# Designing an antibody Fv against a recombinase family protein

The binder covers a mostly helical surface of a recombinase family protein from Bacilli. Leucine and isoleucine side chains form a nonpolar patch there, bordered by acidic and basic residues on the helices and an adjoining loop. All structures and binding outcomes here are computed, and none is measured.

Target sequence: MKIGYARVSTGLQNLDLQEDSLKSEGCQKIFTDKISGAKSKRPGLKNAIDFAREGGTIVVWQLDRLGRNMQDLITIVNLLNDRGISFYSIQENITMDKSSSTGQLMFHLFAAFAE

Starting Fv: VH: EVQLQQSGPELVKPGASVKMSCKASGYTITSRIMHWVKQKPGQGLEWIGYIIPRYGIAKYNEKFKGKATLTSDKSSSTAYMELSSLTSEDSAVYYCARFGPMAYWGQGTLVTVSA VL: DIVMTQSPATLSVTPGDRVSLSCRASQSVGDNVHWYRQKSHESPRLLIKYANELASGIPSRFSGSGSGSDFTLSINSVEPEDVGVYYCQNDDIFTSTFGSGTKLEIK

The predicted pose of the binder on its target:
Amino acid sequence: MKIGYARVSTGLQNLDLQEDSLKSEGCQKIFTDKISGAKSKRPGLKNAIDFAREGGTIVVWQLDRLGRNMQDLITIVNLLNDRGISFYSIQENITMDKSSSTGQLMFHLFAAFAE
Amino acid sequence: EVQLQQSGPELVKPGASVKMSCKASGYTITSRIMHWVKQKPGQGLEWIGYIIPRYGIAKYNEKFKGKATLTSDKSSSTAYMELSSLTSEDSAVYYCARFGPMAYWGQGTLVTVSA
Amino acid sequence: DIVMTQSPATLSVTPGDRVSLSCRASQSVGDNVHWYRQKSHESPRLLIKYANELASGIPSRFSGSGSGSDFTLSINSVEPEDVGVYYCQNDDIFTSTFGSGTKLEIK
Repeated sequence: MKIGYARVSTGLQNLDLQEDSLKSEGCQKIFTDKISGAKSKRPGLKNAIDFAREGGTIVVWQLDRLGRNMQDLITIVNLLNDRGISFYSIQENITMDKSSSTGQLMFHLFAAFAE
Repeated sequence: EVQLQQSGPELVKPGASVKMSCKASGYTITSRIMHWVKQKPGQGLEWIGYIIPRYGIAKYNEKFKGKATLTSDKSSSTAYMELSSLTSEDSAVYYCARFGPMAYWGQGTLVTVSA
Repeated sequence: DIVMTQSPATLSVTPGDRVSLSCRASQSVGDNVHWYRQKSHESPRLLIKYANELASGIPSRFSGSGSGSDFTLSINSVEPEDVGVYYCQNDDIFTSTFGSGTKLEIK
């Protein structure tokens, strides 16, 4: 089961394009956050994770929709992995799941590069 | 088989600090997140926080910021929690635990703060 | 933050009784609720994951139900070894919250 997550900051963002991309990827439900600060609560992300369960996949349009900085992204991805939840980012075409040792390496390389 | 072996009981004076350990075996400590939980005598479970051992990233329940410090040493497969400025309110059993589909709990470390 | 409220605080039963323990979340948590039993002088043991999935090695007399904000742990026929304190848990990405516990006693 694919669960989409979309995030926009203050002001008008292209939420419709994120949602369209997530729908095209086969996401059956999409959760959203509209947040303006790095430390804002993320109820949409919490709901997405609660809904996905073990064996589900969280899909985002781009890595920076999931995490605002390297530490945040690493933290969230590791928490997903610990719960048996897979991850996919459309724009970077990056997949992380529990069977992907090579994928785990690729994720680390991309995260380091994005910094 | 997975095991979490915690250090023995501690009797400490008010104002001091204590550092307890949680040694992981049967898995690679850097593959999973380690949580810590407090239980005062006769009371319920209170989540302290977690550490991501691979990166040394720790997150804390707001109530324990400044009280608890979480660290790990991957070469010894051991996670640590240090409690500072001890008071009688810190007298409790402290557990390390893995959450998720294969939850495992250590046996607990009893900390007694003597008056 | 999520608050998990358990009721009753204490439940006294006779062996063989069917019992139900309640857990209410302060907001919807889907089915992301897990149940633990803690026997005296032991660490907690996982019984039910994701509201209704029986954990490995747990007897079939245990079951769970509910979604959203209201959850129930049921014991079909209580045995003396079931004495202990039962906790519900919501374990999300930002925090983990335990309920206050329900103590199960034998009359």

Binder residues carry HC (heavy chain) or LC (light chain), and unprefixed residues belong to the target. Numbering is sequential along each chain and follows no antibody scheme.

At the start, HC Ile33, HC Tyr50 and LC Ile93 gather around Leu79. Acidic LC side chains pair with Lys46, Arg53 and Arg83, while HC Arg32 pairs with Asp82. Each candidate is compared with its parent, the best design so far, and its changes carry forward only if it ranks higher.

## 1. What does HC Ile33Val do?

The candidate ranks higher and becomes the parent. In CDR-H1, isoleucine rests against Asn78, Leu79 and Asp82. Valine, one carbon smaller, gives up Asn78 but keeps the other contacts and the backbone hydrogen bond to Asp82. The pose shifts, and LC Asp31 stops packing against Arg53 while keeping its salt bridge. The smaller side chain may let the loop settle more comfortably against the helix.

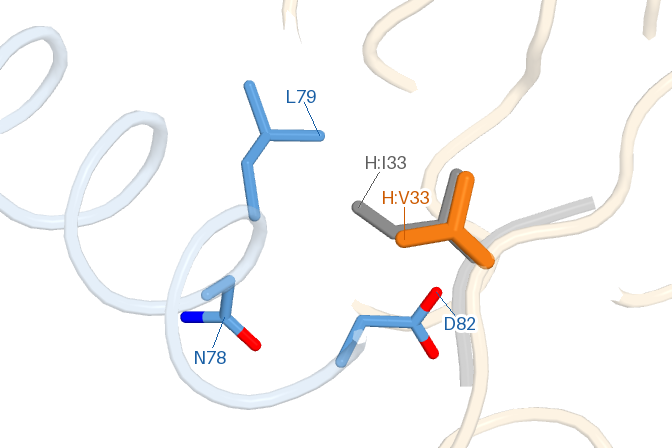
HC Ile33Val is shown with the old side chain in gray, the new one in orange, and target Asn78, Leu79 and Asp82 in blue. Here and below, any dashes link polar atoms that lie close in one sampled model; the description keeps to bonds found in a majority of the models.

## 2. How does HC Ile52Leu + HC Tyr55Leu fare?

It ranks lower. In CDR-H2, HC Ile52 contacts Thr75 and Leu79, and HC Tyr55 contacts Ile74 and Thr102. In the shifted pose, both leucines meet Met106 instead, with HC Leu55 also reaching Gly103. Leaving the Leu79 helix may be the cost, though neither change can be singled out.

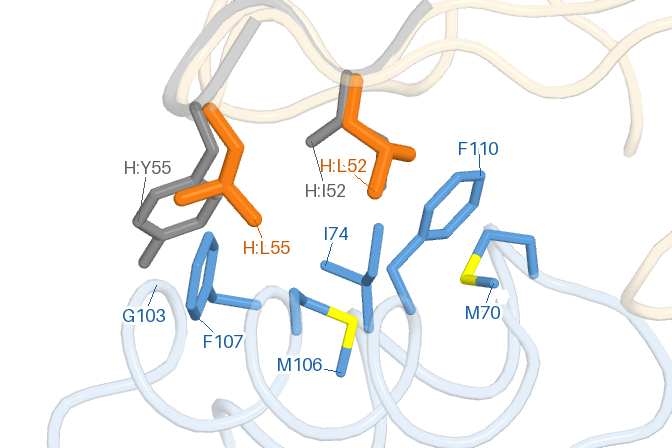
HC Ile52Leu + HC Tyr55Leu appears near Ile74, Gly103 and Met106, with the old binder laid onto the new pose.

## 3. What follows from HC Phe99Glu + LC Phe94Leu?

This pair ranks below the parent. HC Phe99 in CDR-H3 only grazes Asp82, whereas the glutamate meets Asn69 and Gln71 and hydrogen-bonds to the backbone of Met70 and Gln71. In CDR-L3, LC position 94 trades Leu45 for Phe110 and Phe113. The binder has moved, and its new contacts apparently do not make up for the old arrangement.

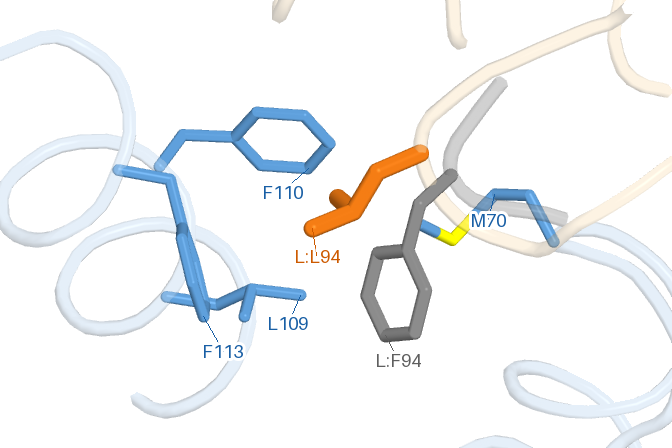
LC Phe94Leu is drawn near Phe110 and Phe113, with the old binder overlaid on the new pose.

## 4. Where does HC Ile52Thr + LC Ile93Tyr rank?

It ranks far lower. In the parent, both isoleucines touch Leu79, with HC Ile52 also on Thr75 and LC Ile93 on Ile49. The candidate has no reliable pose from which to read new contacts. A small polar threonine and a bulky tyrosine may, separately or together, suit this nonpolar patch poorly.

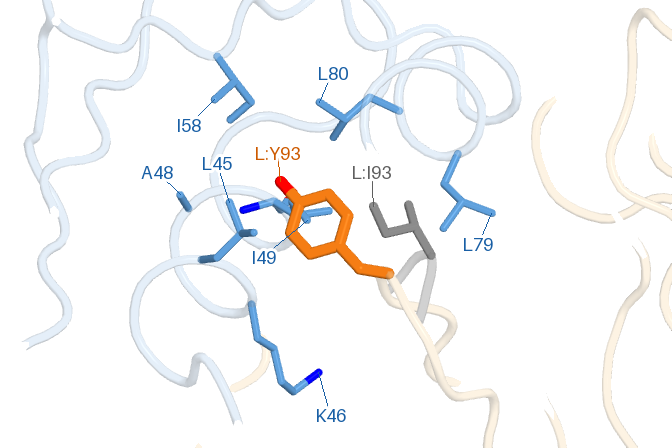
LC Ile93Tyr is laid onto the parent's pose near Ile49, Leu79 and Leu80.

## 5. What happens with LC Asp31Asn + LC Tyr50Gly?

The result is a lower rank. In CDR-L1, asparagine still touches Arg53 but cannot form the aspartate's salt bridge. In CDR-L2, tyrosine lies against Arg53 and Glu54 and hydrogen-bonds to the Glu54 backbone, while glycine hardly reaches Arg53. The shifted pose adds a hydrogen bond from LC Asn52 to Arg53, but brings LC Glu53 near the like-charged Glu54. Lost packing and poorer charge pairing probably both matter.

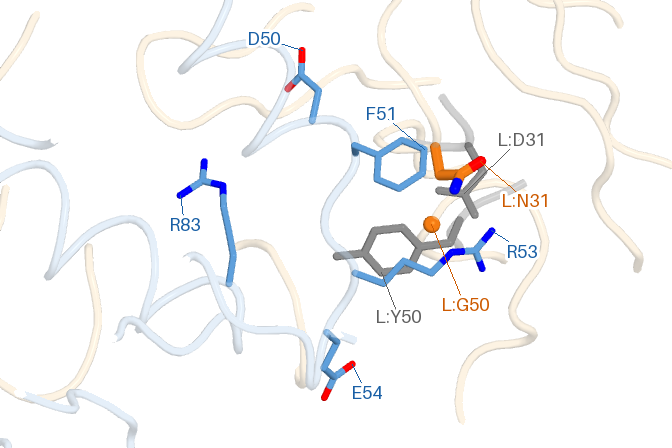
LC Asp31Asn + LC Tyr50Gly is shown with Asp50, Arg53 and Glu54.

## 6. How does HC Val33Thr + LC Asn32Phe compare?

It falls far below the parent. HC Val33 sits on Leu79 and Asp82, and LC Asn32 hydrogen-bonds to Asp50, but the candidate cannot be placed with confidence. Threonine would put a hydroxyl beside a leucine, and the phenylalanine ring cannot supply the hydrogen bond. Either could contribute.

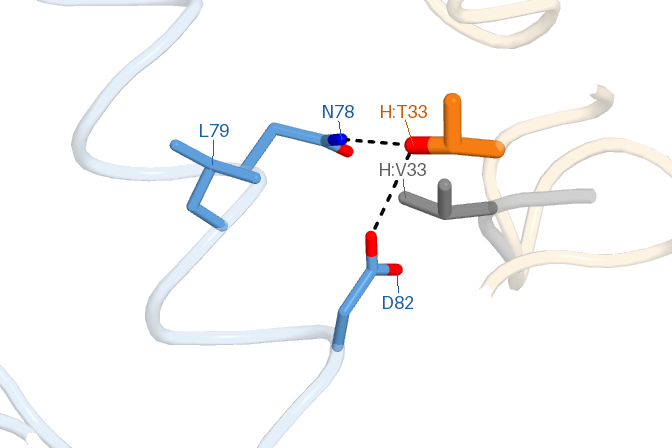
HC Val33Thr appears beside Asn78, Leu79 and Asp82.

## 7. What comes of HC Tyr50Trp + LC Phe94Arg?

The candidate ranks lower. HC position 50, in CDR-H2, leaves Leu79 for Met70 and Ala114, and LC position 94 leaves Leu45 for Phe113. As the pose shifts, HC Tyr55 picks up Phe107 and Phe110, and HC Ile57 picks up Ala111. The original leucine contacts may not accommodate a larger ring or a positive charge.

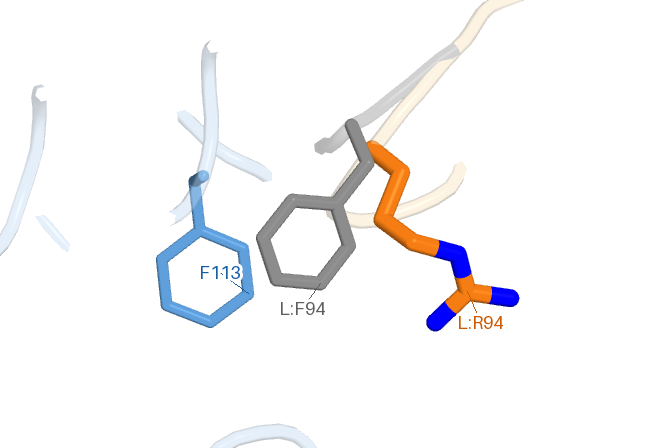
LC Phe94Arg is drawn with Phe113, with the old binder laid onto the new pose.

## 8. What does HC Val33Arg do?

This change ranks far lower. Valine fits against Leu79 and Asp82, while the arginine version yields no dependable pose. Although Asp82 offers an opposite charge, the site probably lacks room for so long a side chain.

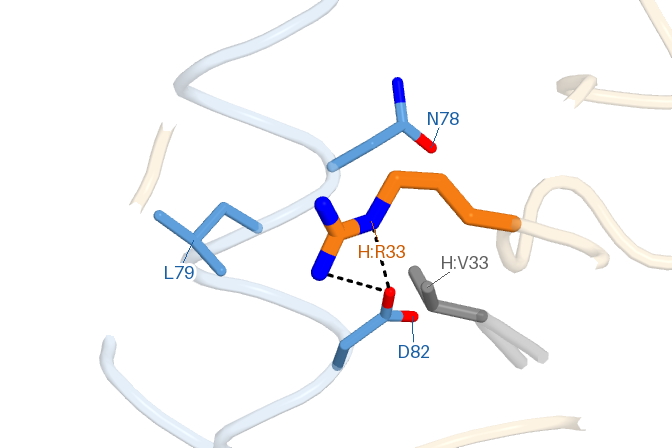
HC Val33Arg is shown with Asn78, Leu79 and Asp82.

## 9. How does HC Phe99Tyr + LC Asn32His fare?

The pair ranks far below the parent. HC Phe99 has only a glancing contact with Asp82, whereas LC Asn32 packs and hydrogen-bonds with Asp50. Histidine may fail to reproduce that geometry, but the new pose is too uncertain to tell, and the added tyrosine hydroxyl could also matter.

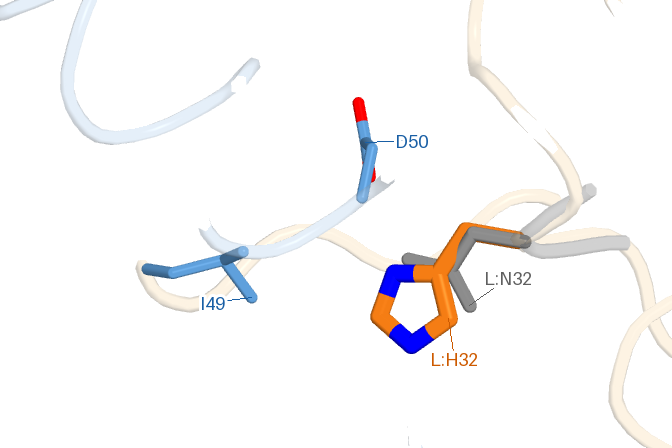
LC Asn32His is placed on the parent's pose beside Ile49 and Asp50.

## 10. What happens with HC Pro101Leu?

It ranks lower. In CDR-H3, leucine keeps the proline's contacts with Glu54 and Arg83 and adds Gly84. The pose shifts, and HC Ile52 gains Asn78. These added contacts do not explain the drop.

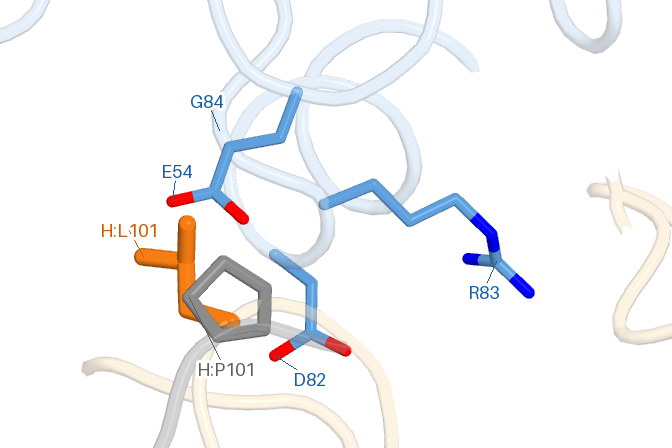
HC Pro101Leu appears with Glu54, Asp82, Arg83 and Gly84.

## 11. Where does HC Arg54Trp rank?

It comes in below the parent. The CDR-H2 arginine both touches and hydrogen-bonds to Thr102, while tryptophan keeps only the packing, in a shifted pose. A flexible polar side chain may suit this spot better than a rigid ring.

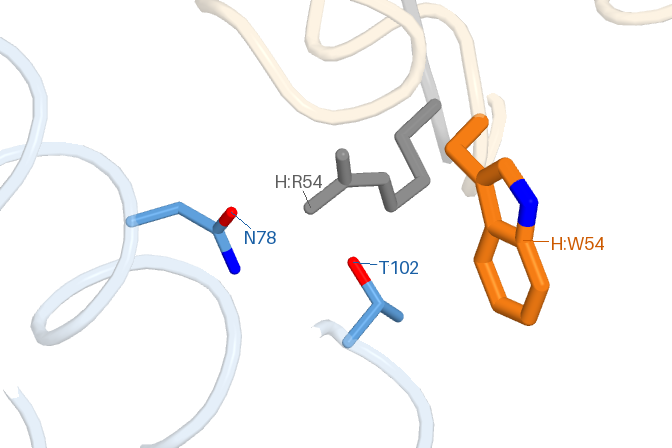
HC Arg54Trp is drawn with Asn78 and Thr102.

## 12. What follows from HC Ser31Glu + LC Gly30Tyr?

This candidate ranks higher, and both changes enter the parent. HC Ser31 brushes Asp82, and the glutamate makes no lasting contact. LC Gly30 has no stable partner, but tyrosine there lies against target Phe31, Asn47, Asp50 and Phe51. HC Ile52 also gains Asn78. New aromatic packing from CDR-L1 is a plausible reason, although neither change is tested alone.

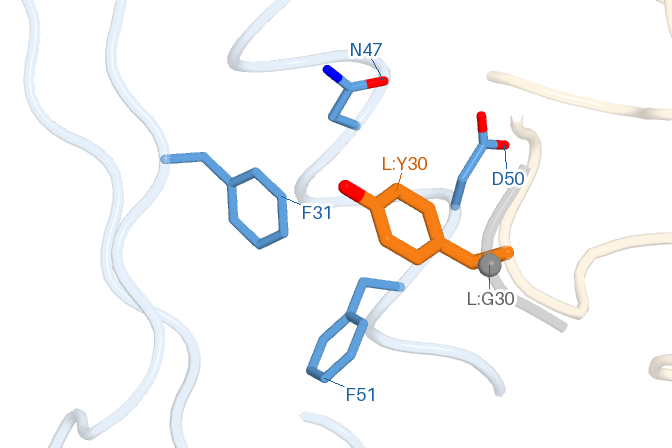
LC Gly30Tyr is shown with target Phe31, Asn47, Asp50 and Phe51.

## 13. How does HC Tyr50Leu + LC Asn32Asp compare?

Its rank is lower. The binder adopts a different pose, with HC position 50 on Met70 instead of Leu79. LC position 32 loses its hydrogen bond to Asp50 and only skims Arg7 and Arg68. In the old pose the new aspartate would face Asp50, so repulsion may encourage the move.

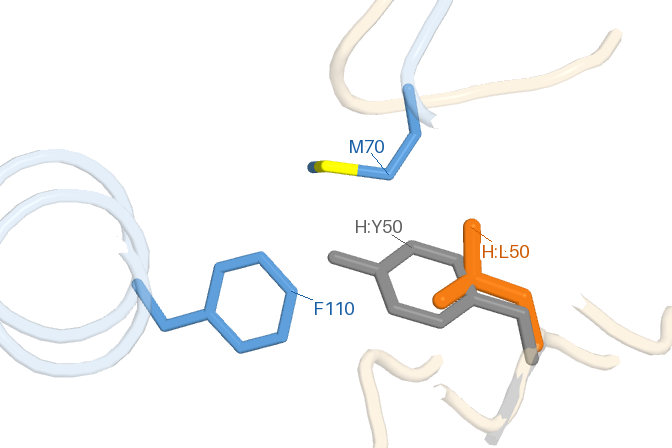
HC Tyr50Leu appears near Met70 and Phe110, with the old binder overlaid on the new pose.

## 14. What comes of HC Pro101Leu + LC Asp31Glu?

Together they rank higher and carry forward. Leucine again adds Gly84 to the contacts with Glu54 and Arg83, and glutamate preserves the salt bridge to Arg53. The same leucine ranks lower in candidate 10, so its effect may depend on context. The longer glutamate could ease the fit or help on its own, but the parent has also changed since that comparison.

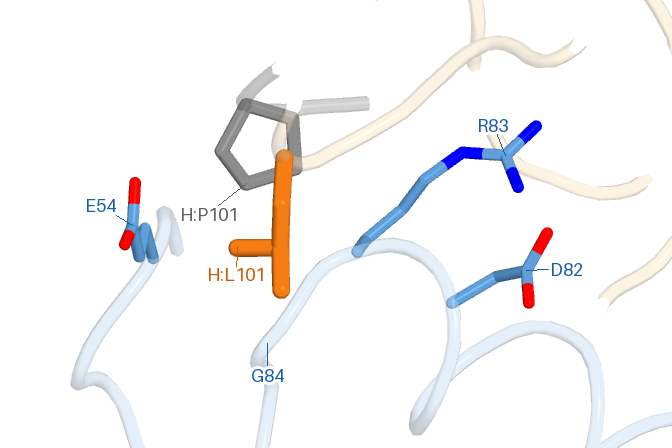
HC Pro101Leu is drawn beside Glu54, Asp82, Arg83 and Gly84.

## 15. What does LC Thr95Glu do?

The rank is about the same, so the parent stays. Neither side chain at this CDR-L3 position holds a contact with the target. Nearby, LC Asp92 gains a backbone hydrogen bond to Arg83, and LC Phe94 trades Ile49 for Arg42 and Lys46. LC Asn90 loses its hydrogen bond to Asp50, and LC Ile93 loses Arg83. These gains and losses may cancel.

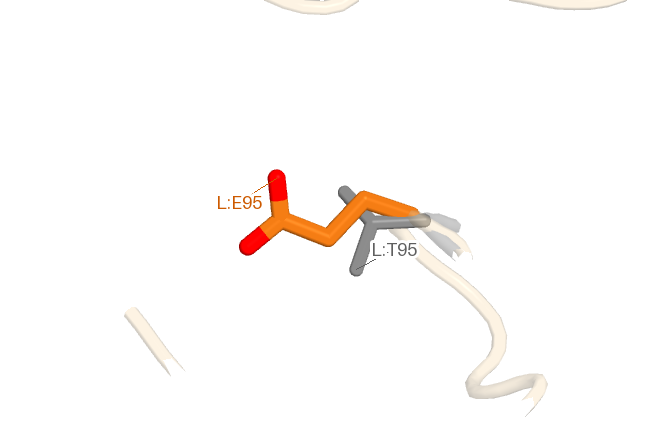
LC Thr95Glu is shown with no target residue near enough to draw.

## 16. How does HC Arg54Lys + LC Asn52Ser fare?

It ranks roughly level with the parent and is not kept. Arginine rests on Thr102, while lysine retains the charge and just grazes Thr102 and Gly103. In CDR-L2, serine drops the asparagine's faint contact with Arg53. These peripheral positions seem to tolerate conservative changes.

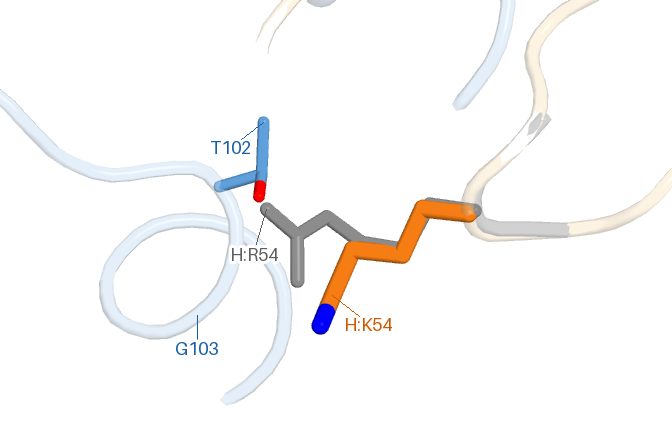
HC Arg54Lys appears with Thr102 and Gly103.

## 17. What happens with HC Ile57Thr?

The candidate ranks far lower. The CDR-H2 isoleucine leans on Gln71, whereas threonine scarcely reaches Thr75. Elsewhere, HC Arg32 swaps packing for a salt bridge with Asp82, and LC Asp92 gains a backbone hydrogen bond to Arg83. LC Ile93 trades Arg83 for Leu45, and LC Phe94 loses Ile49. Nonpolar bulk at HC position 57 may brace the interface, though the contacts do not fully explain so large a drop.

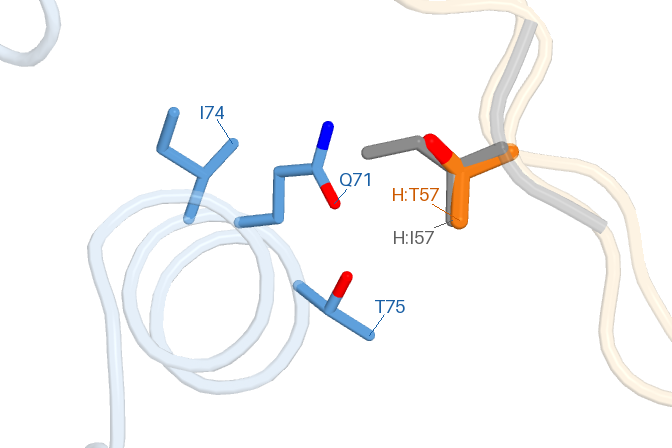
HC Ile57Thr is shown with Gln71, Ile74 and Thr75.

## The resulting design

Candidate 14 is the best overall, carrying HC Ser31Glu + HC Ile33Val + HC Pro101Leu + LC Gly30Tyr + LC Asp31Glu. It ranks far higher than the start, and its interface is predicted with moderate confidence.

Final Fv: VH: EVQLQQSGPELVKPGASVKMSCKASGYTITERVMHWVKQKPGQGLEWIGYIIPRYGIAKYNEKFKGKATLTSDKSSSTAYMELSSLTSEDSAVYYCARFGLMAYWGQGTLVTVSA VL: DIVMTQSPATLSVTPGDRVSLSCRASQSVYENVHWYRQKSHESPRLLIKYANELASGIPSRFSGSGSGSDFTLSINSVEPEDVGVYYCQNDDIFTSTFGSGTKLEIK

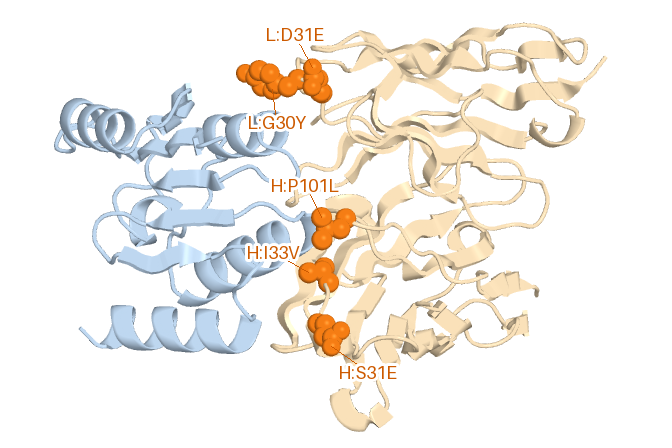
The whole complex shows the target in pale blue and the binder in pale orange, with side chains that differ from the start as orange spheres.

## What this target wants from a binder

The predictions favor closely fitted nonpolar packing around Leu79, supplied by a compact HC Val33 with HC Tyr50 and LC Ile93. HC Ile52 and HC Ile57 continue along that helix, and LC Phe94 covers Leu45, Ile49 and Ile76. The best design also sets aromatic LC Tyr30 against Phe31 and Phe51, and HC Leu101 against Glu54, Arg83 and Gly84, although each ranks higher only as part of a pair.

Around this core, the favored designs match the target's charges. LC Glu31 and LC Glu53 face Arg53, LC Asp91 faces Arg83, LC Asp92 faces Lys46, and LC Lys49 faces Glu54. The neutral amide of LC Asn32 hydrogen-bonds to Asp50. Most of these salt bridges are seen in the model but never varied.

Single changes argue against arginine at HC 33, threonine at HC 57 and tryptophan at HC 54. Paired changes suggest caution in replacing HC Tyr50, HC Ile52, HC Phe99, LC Asn32, LC Ile93 or LC Phe94, and in stripping contacts from Arg53. The predictions also disfavor designs that drift toward Met70 and Phe113, even when they find new contacts there.